# Design review: a minibinder for an inositol monophosphatase family protein

The target is an inositol monophosphatase family protein from Actinomycetes.

Target sequence: MTLTDDAALAARLVRDAGTLAARMRADGVETATKSSISDVVTAADHAAERLVVDGLSLERPEDGVLGEEGAARQGTSGRTWVIDPVDGTYNFVAGLDWWCSAIALTDGDRLVLGAVHHPATGRTFVGGPDLPTTVDGTPLQPL

Starting binder: MSELDELRRRAQRVPSGEPAFKFLMLRIFTLSLIAEQGSPDARELYDEAFARIEALLDAFERR

Modelled complex:
């Protein structure tokens, strides 16, 4: 379990979560009455969190999990994955583009890495204190 | 001090045992990743994320 392996896992999970939530919102709007849109959004948020939790249970059974929607597992490694599958819930509910999926890995109280997927642009960002920021696996150029 | 550095400093005053601490660290870190992108689309995402973090810190500090 290298830092690079953890980064790749984070990137995949956050992309899959954001993609799922975006698809469920789009599908729900097409089929739901306007009075049921908040139920569709809540379901998307919970489904995206479940997807990440299930992936971590398979790939990192020793690590802890802490999710904004209620997932919690202590694990045995001292490491914890912190999950916010829809960061920007108000914008997500409103059908806007200004939200993302986010995940971080901590070891104790220290940040190891983080990843963000922005569905509207399709881009996935990964970085950390010892990991240069990449977008879709390519290092960012300085501004 | 950058505005991101200011958010980090404010978040350090939240006790590390509070559940909010880990979520604040997640959100501030992801904001920093977005900031490095520099594209127009990233700007809107950044502004919305920053405002949400600022509101959360404001609420915590009023307790």
């Amino acid at each position: 379990m290298t830092l690079t392996d953890d980064a790749a896992l984070a990137a995949r999970l956050v992309r899959d979560a954001g993609t799922l939530a975006a698809r469920m919102r789009a599908d729900g709007v097409e089929t739901a009455t306007k009075s049921s849109i908040s139920d569709v959004v809540t379901a998307a948020d919970h489904a995206a969190e479940r997807l990440v939790v299930d992936g971590l249970s398979l790939e990192r059974p020793e690590d802890g999990v802490l999710g904004e929607e209620g997932a919690a597992r202590q694990g045995t490694s001292g490491r914890t994955w912190v999950i916010d599958p829809v960061d920007g819930t108000y914008n997500f509910v409103a059908g806007l583009d200004w939200w993302c999926s986010a995940i971080a890995l901590t070891d104790g109280d220290r940040l190891v890495l983080g990843a963000v997927h922005h569905p509207a642009t399709g881009r996935t960002f990964v970085g950390g204190p010892d990991l240069p920021t990449t977008v879709d696996g390519t290092p960012l150029q300085p501004l | 001090m950058s505005e991101l550095d200011e958010l980090r400093r404010r978040a350090q005053r939240v006790p590390s045992g509070e559940p909010a601490f880990k979520f604040l660290m997640l959100r501030i870190f992801t904001l920093s990743l977005i900031a490095e992108q520099g594209s127009p689309d990233a700007r809107e995402l950044y502004d919305e994320a920053f405002a949400r973090i600022e509101a959360l810190l404001d609420a915590f500090e009023r307790r």

All structures and binding changes described here are computational predictions, not experimental observations.

## R27Q and A35L

Swapping in R27Q and A35L gives a predicted loss against the starting design. R27, on the binder's second helix, forms salt bridges with target E68, D84 and D87, whereas neutral glutamine finds no lasting partner. Binder position 35 has no stable contact before or after, so the missing charge is the likelier cause.

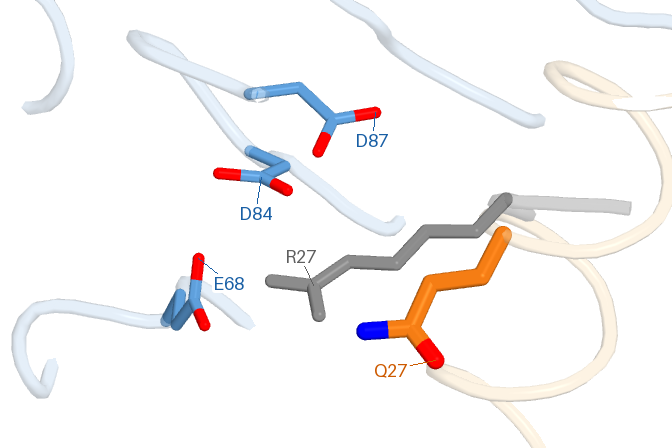
R27Q beside target E68, D84 and D87, with the old side chain gray, the new one orange and target residues blue. Here and below, any dashes link polar atoms that lie close in one sampled model; only those that persist from model to model count as bonds in the text.

## L33F and E36Q

The modelled interface deteriorates with L33F and E36Q. Late in the second helix, binder L33 rests against target F125, V126 and T133; the larger phenylalanine keeps F125 but shifts toward V116 and H118. Binder Q36 lacks the hydrogen bond that E36 makes to target T133. The ring may displace its neighbours, though the swaps' effects cannot be separated.

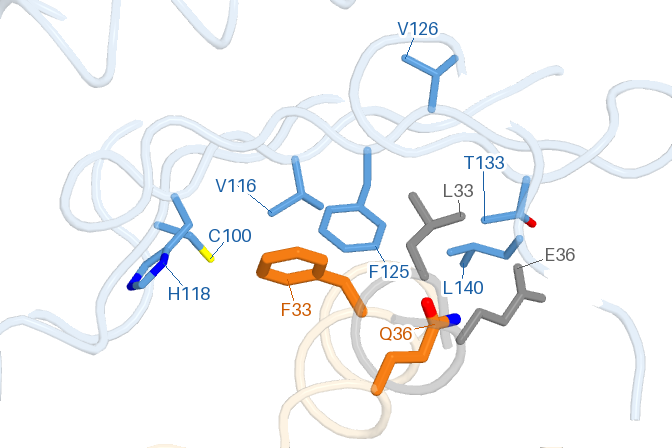
L33F and E36Q among target V116, H118, F125, V126 and T133.

## T30I and L33E

T30I with L33E is expected to reduce affinity. Originally, binder T30 touches target A102 and V116, and binder L33 covers a largely nonpolar patch. This candidate cannot be placed reliably, so its contacts are unknown, but burying a glutamate there would plausibly be costly.

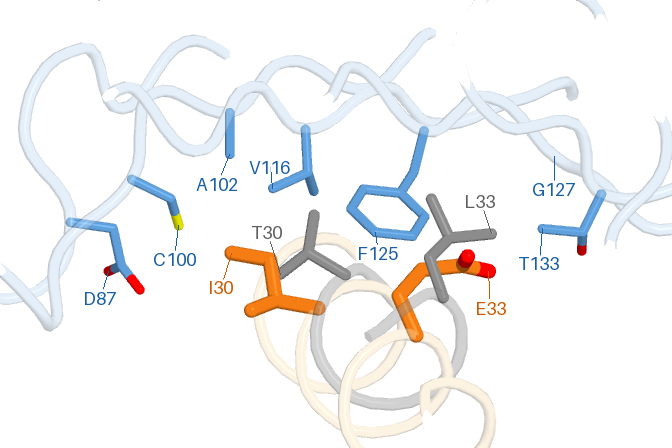
T30I and L33E with target A102, V116, F125 and T133.

## S16Y and R52Y

The S16Y and R52Y candidate shows a predicted loss. It replaces a binder loop serine that hydrogen-bonds to target D109, and a third-helix arginine that pairs with target D87. Tyrosine cannot supply that salt bridge, although without a dependable model of the complex this explanation is tentative.

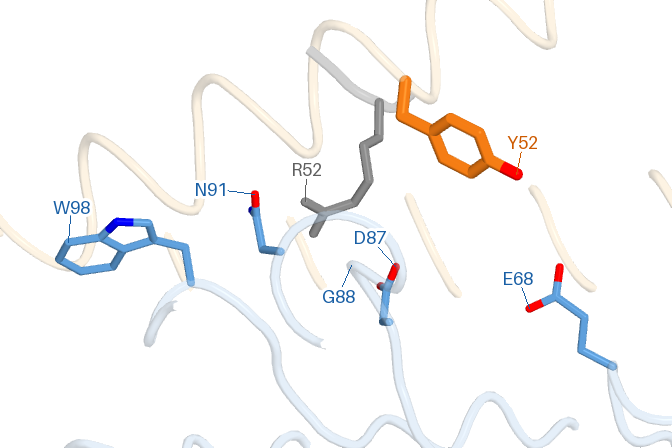
R52Y with target D87, G88 and N91.

## F29H and Q37D

With F29H and Q37D, the modelled interface improves. Like the phenylalanine it replaces, binder H29 lies against target L111 and G114, but its ring nitrogens also allow hydrogen bonds to the backbone of G114 and G127. In the following binder loop, D37 retains contact with target F125 and adds a salt bridge to R123. Either swap could account for the gain, and both enter the best design so far.

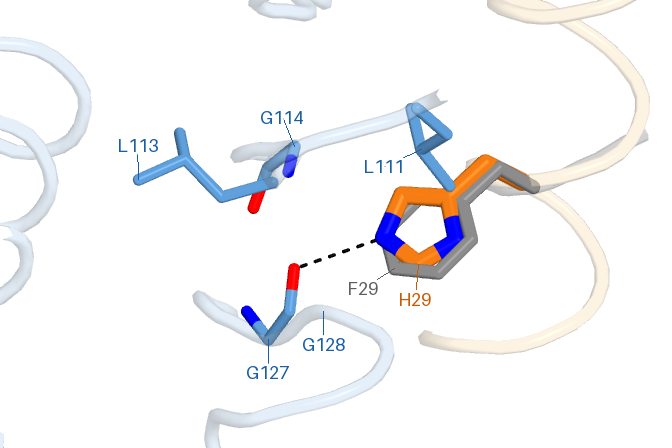
F29H beside target L111, G114 and G127.

## K22S and D41V

A predicted loss follows from K22S and D41V. Binder K22 stretches along target L66, T80 and V82 and hydrogen-bonds to T106 and the G108 backbone; the short serine reaches only V82. On the binder's third helix, V41 keeps target W98 while trading T121 for D97 and H118. Lysine's lost reach is a plausible cause, with valine's share unknown.

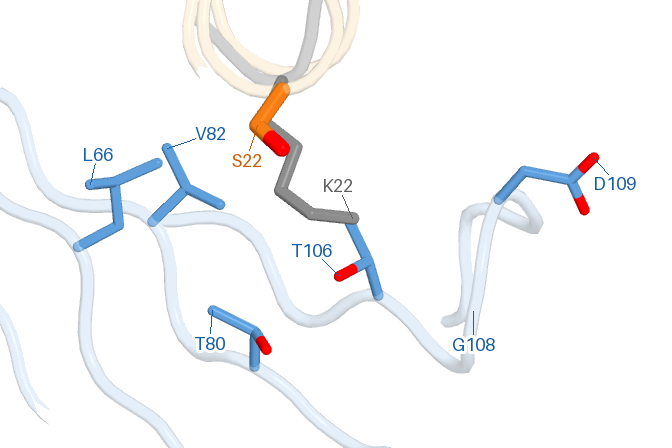
K22S near target L66, V82, T106 and G108.

## L26I and I34V

L26I and I34V bring a large predicted loss. Binder L26 sits on the target strands carrying V82 to D84 and A102 to A104. Isoleucine keeps most of these contacts but loses D84, while binder position 34 only grazes target F125 either way. Branching nearer the backbone may fit poorly at 26, but such modest contact changes do not explain the size of the loss.

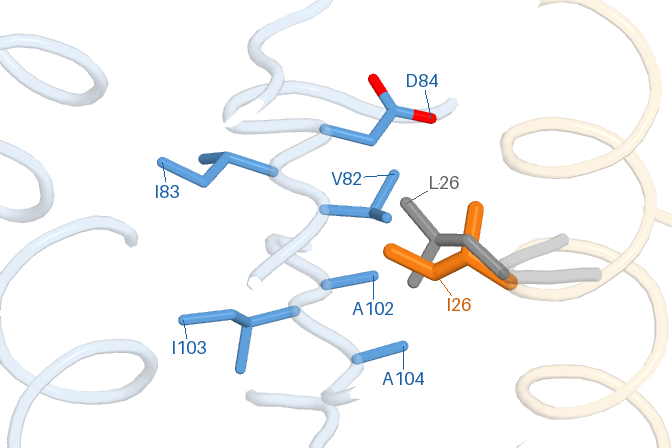
L26I against target V82 to D84 and A102 to A104.

## F21I and L26F

Combining F21I with L26F is expected to reduce affinity sharply. Binder F26 occupies the leucine's site but loses target I83, and binder position 21 lets go of target D109. Hydrogen bonds from binder S16 and K22 also disappear, suggesting that the bulkier ring, the change at 21 or both unsettle this end of the helix.

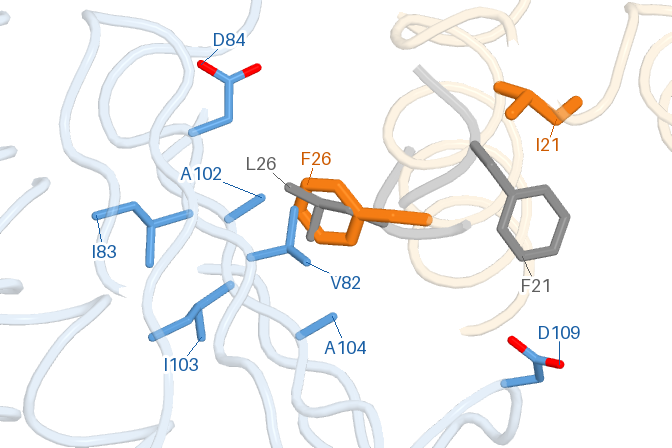
L26F and F21I with target V82, I83, A102 and D109.

## F21Y and R27L

The modelled interface deteriorates markedly under F21Y and R27L. Binder Y21 preserves the contact with target D109, but leucine at 27 gives up the salt bridges to target E68 and D84. Binder R52 picks up those acids, apparently without compensating. As with glutamine, the result points to a need for positive charge at 27.

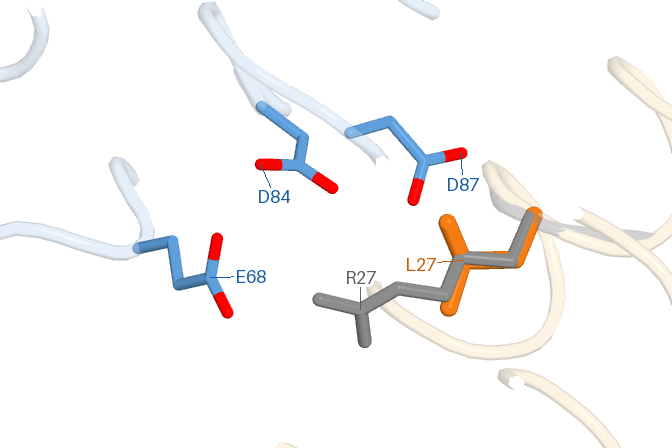
R27L facing target E68, D84 and D87.

## L26F and R52Y

Together, L26F and R52Y produce a large predicted loss, and no trustworthy placement emerges. The binder gives up both the leucine seated on the target's strands and the arginine paired with target D87. Each swap has appeared in a losing candidate already, though neither has been isolated.

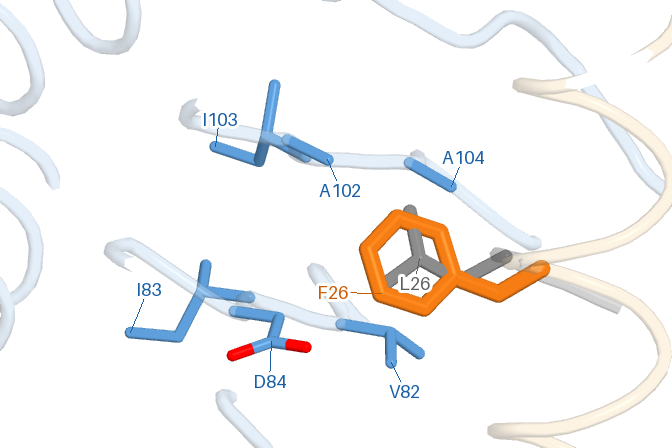
L26F with target V82, D84, A102 and A104.

## L26H and D37N

L26H and D37N are expected to reduce affinity greatly. Histidine brings a polar ring to a mostly nonpolar site, and asparagine lacks the charge that pairs binder D37 with target R123. Both are reasonable suspects, but the complex is too uncertain to reveal new contacts.

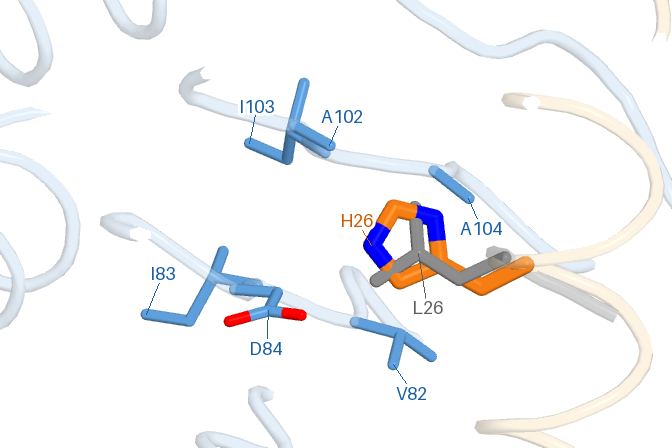
L26H with target V82, I83, A102 and I103.

## R27K and E36Q

R27K and E36Q yield a predicted gain, and both are carried forward. In the preceding best design, binder R27 bridges to target E68 and D84; lysine keeps the charge and also engages D87, perhaps fitting the acidic cluster more easily. Binder Q36 preserves the hydrogen bond to target T133, which hints that its earlier disappearance owed more to L33F.

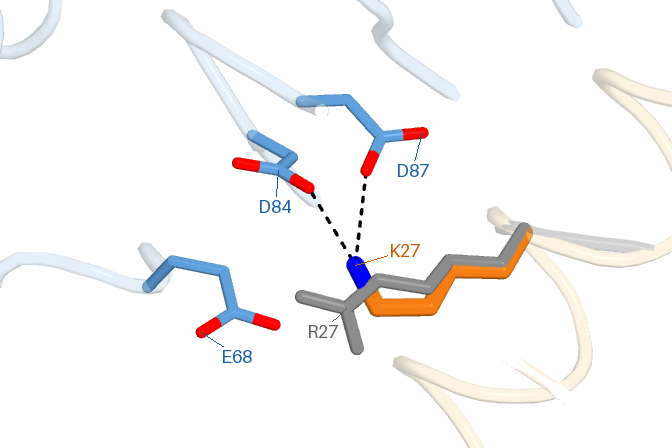
R27K facing target E68, D84 and D87.

## K22T and D41F

The candidate carrying K22T and D41F shows a large predicted loss. Binder T22 still touches target L66 and V82 but loses T80 and the hydrogen bonds to T106 and G108. Binder F41 meets the same target residues as aspartate, W98 and T121. This echoes K22S, although both candidates also remove the charge at 41.

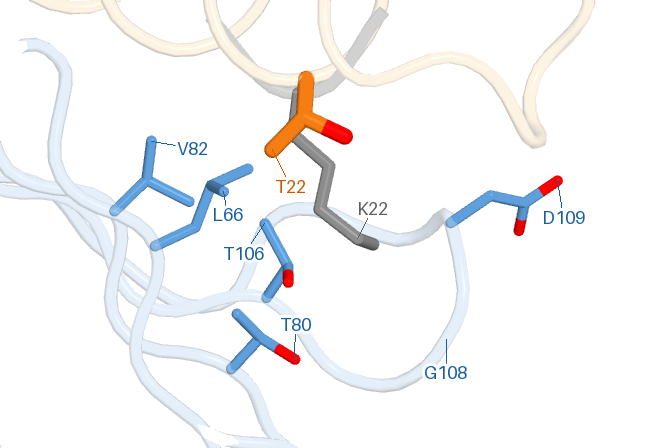
K22T near target L66, V82, T106 and G108.

## L33V and E48Y

With L33V and E48Y, the modelled interface deteriorates substantially. The shorter binder V33 keeps target F125 and gains V116, but loses A115, G127 and T133. On the third helix, binder Y48 exchanges a hydrogen bond to target N91 for packing against G88, Y90 and N91. The salt bridge from binder R52 to target D87 also goes, so the damage may involve both helices.

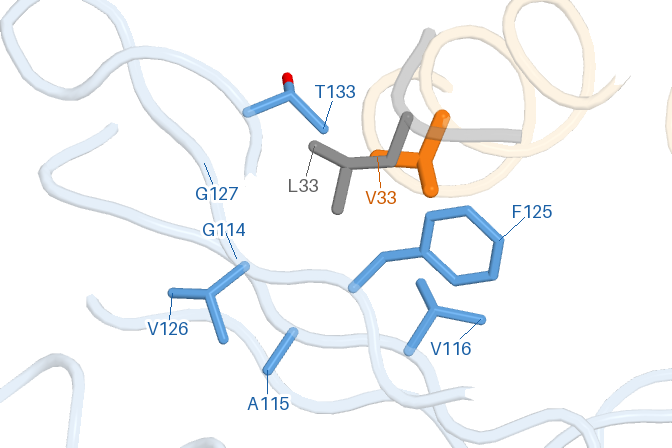
L33V among target A115, V116, F125, G127 and T133.

## M25L and L26Y

A large predicted loss accompanies M25L and L26Y. Binder M25 spans target T106, D109, R110 and L111, of which leucine retains only L111. Binder Y26 gains a hydrogen bond to target D84 but loses I83 and I103, suggesting that a close fit matters more here than an added polar bond.

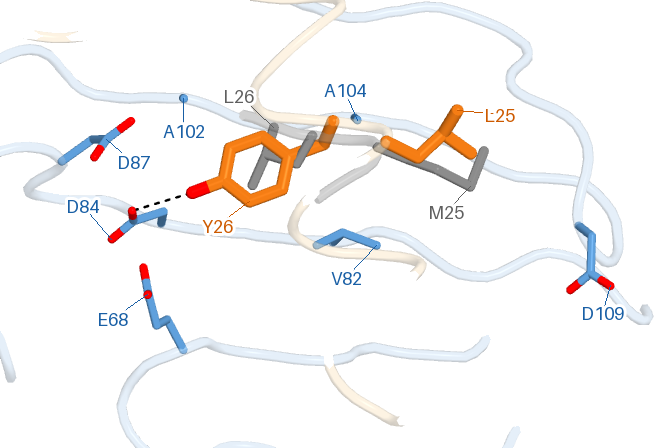
L26Y and M25L with target V82, D84, A102 and D109.

## F23Y and D37N

F23Y plus D37N is expected to reduce affinity. Binder F23 lies across target L66, G67, E68 and V82, while tyrosine touches only E68, possibly because its hydroxyl is hard to accommodate. Binder N37 forfeits the salt bridge to target R123, and binder K27 loses target E68. Any of these could contribute.

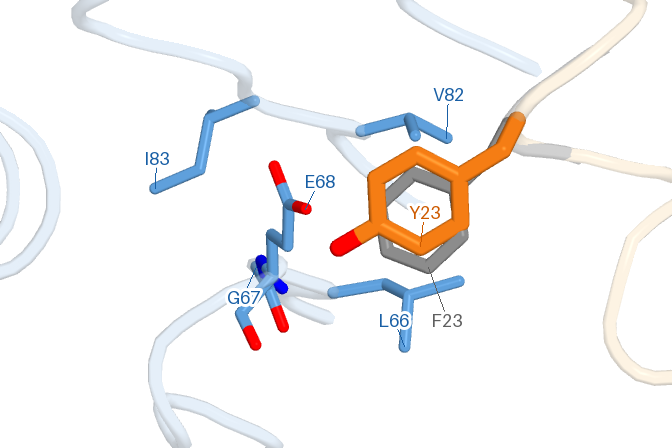
F23Y beside target L66, G67, E68 and V82.

## S16Y and E44Y

S16Y and E44Y result in a predicted loss. Binder Y16 makes no persistent contact where serine hydrogen-bonds to target D109, and binder Y44 leans on target W98 just as glutamate does. The lost loop contact is the more visible explanation.

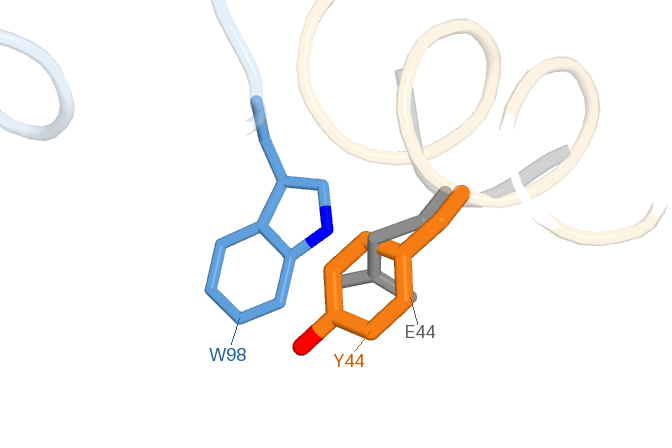
E44Y beside target W98.

## T30A and E44R

T30A and E44R are expected to enhance affinity, and both are kept. Binder T30 rests on target V116, whereas alanine only brushes A102 and V116. Meanwhile binder L33 gains target V126 and binder I34 gains target V116, so the smaller residue may let its neighbours settle closer. Binder R44 retains the contact with target W98, and its positive charge could suit that aromatic ring. Neither swap can be credited alone.

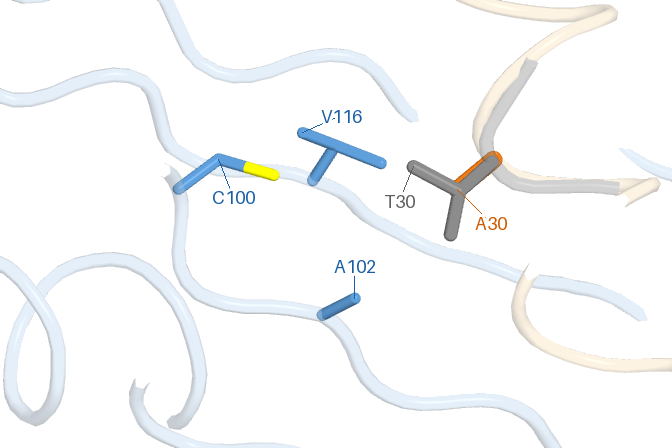
T30A near target C100, A102 and V116.

## K27N and I34L

The modelled interface deteriorates severely with K27N and I34L. Short, neutral N27 loses the binder's salt bridges to target E68, D84 and D87, while binder position 34 moves from target V116 to F125. The outcome matches the other neutral replacements at 27, though the shift at 34 may add to it.

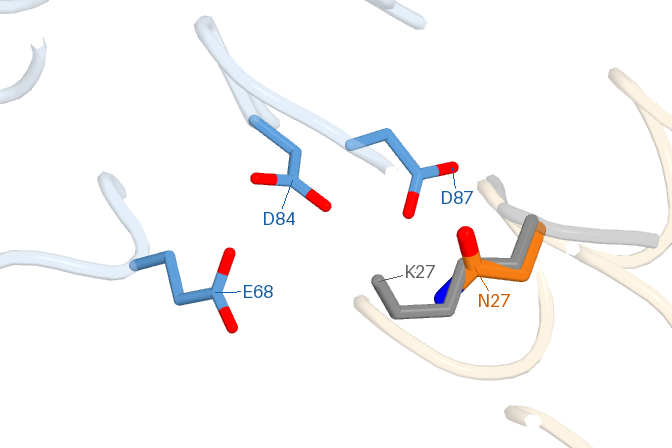
K27N facing target E68, D84 and D87.

## The design with R27K, F29H, T30A, E36Q, Q37D and E44R

The best design overall carries these six swaps, with a large predicted gain over the start and a confidently modelled interface.

Final binder: MSELDELRRRAQRVPSGEPAFKFLMLKIHALSLIAQDGSPDARRLYDEAFARIEALLDAFERR

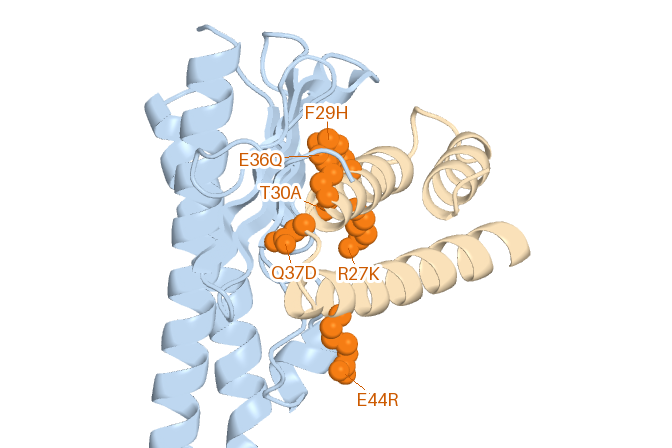
The final complex, with the target pale blue, the binder pale orange and side chains that differ from the start as orange spheres.

## What this target wants from a binder

The predictions favor a helix laid across the target's strands, with closely fitted nonpolar side chains at binder F23, L26 and L33. Leucine at 26 looks especially demanding: every candidate replacing it shows a large predicted loss, although each carries a second swap. A small residue at 30 appears to suit this packing.

Around that core, the models prefer specific polar partners. Binder position 27 calls for a positive charge facing target E68, D84 and D87. Binder H29 bonds to the target backbone, D37 pairs with target R123, Q36 bonds to target T133, and the long K22 reaches target T106 and G108. Binder S16 holds target D109. On the third helix, binder D41, R44 and L45 gather around target W98, while binder E48 and R52 engage target N91 and D87, respectively.

The predictions argue against neutralizing binder positions 27 or 37, shortening K22, reshaping L26 or L33, and placing tyrosine at 16, 23, 48 or 52. Because all swaps come in pairs, the preferences that recur with different partners deserve the most weight.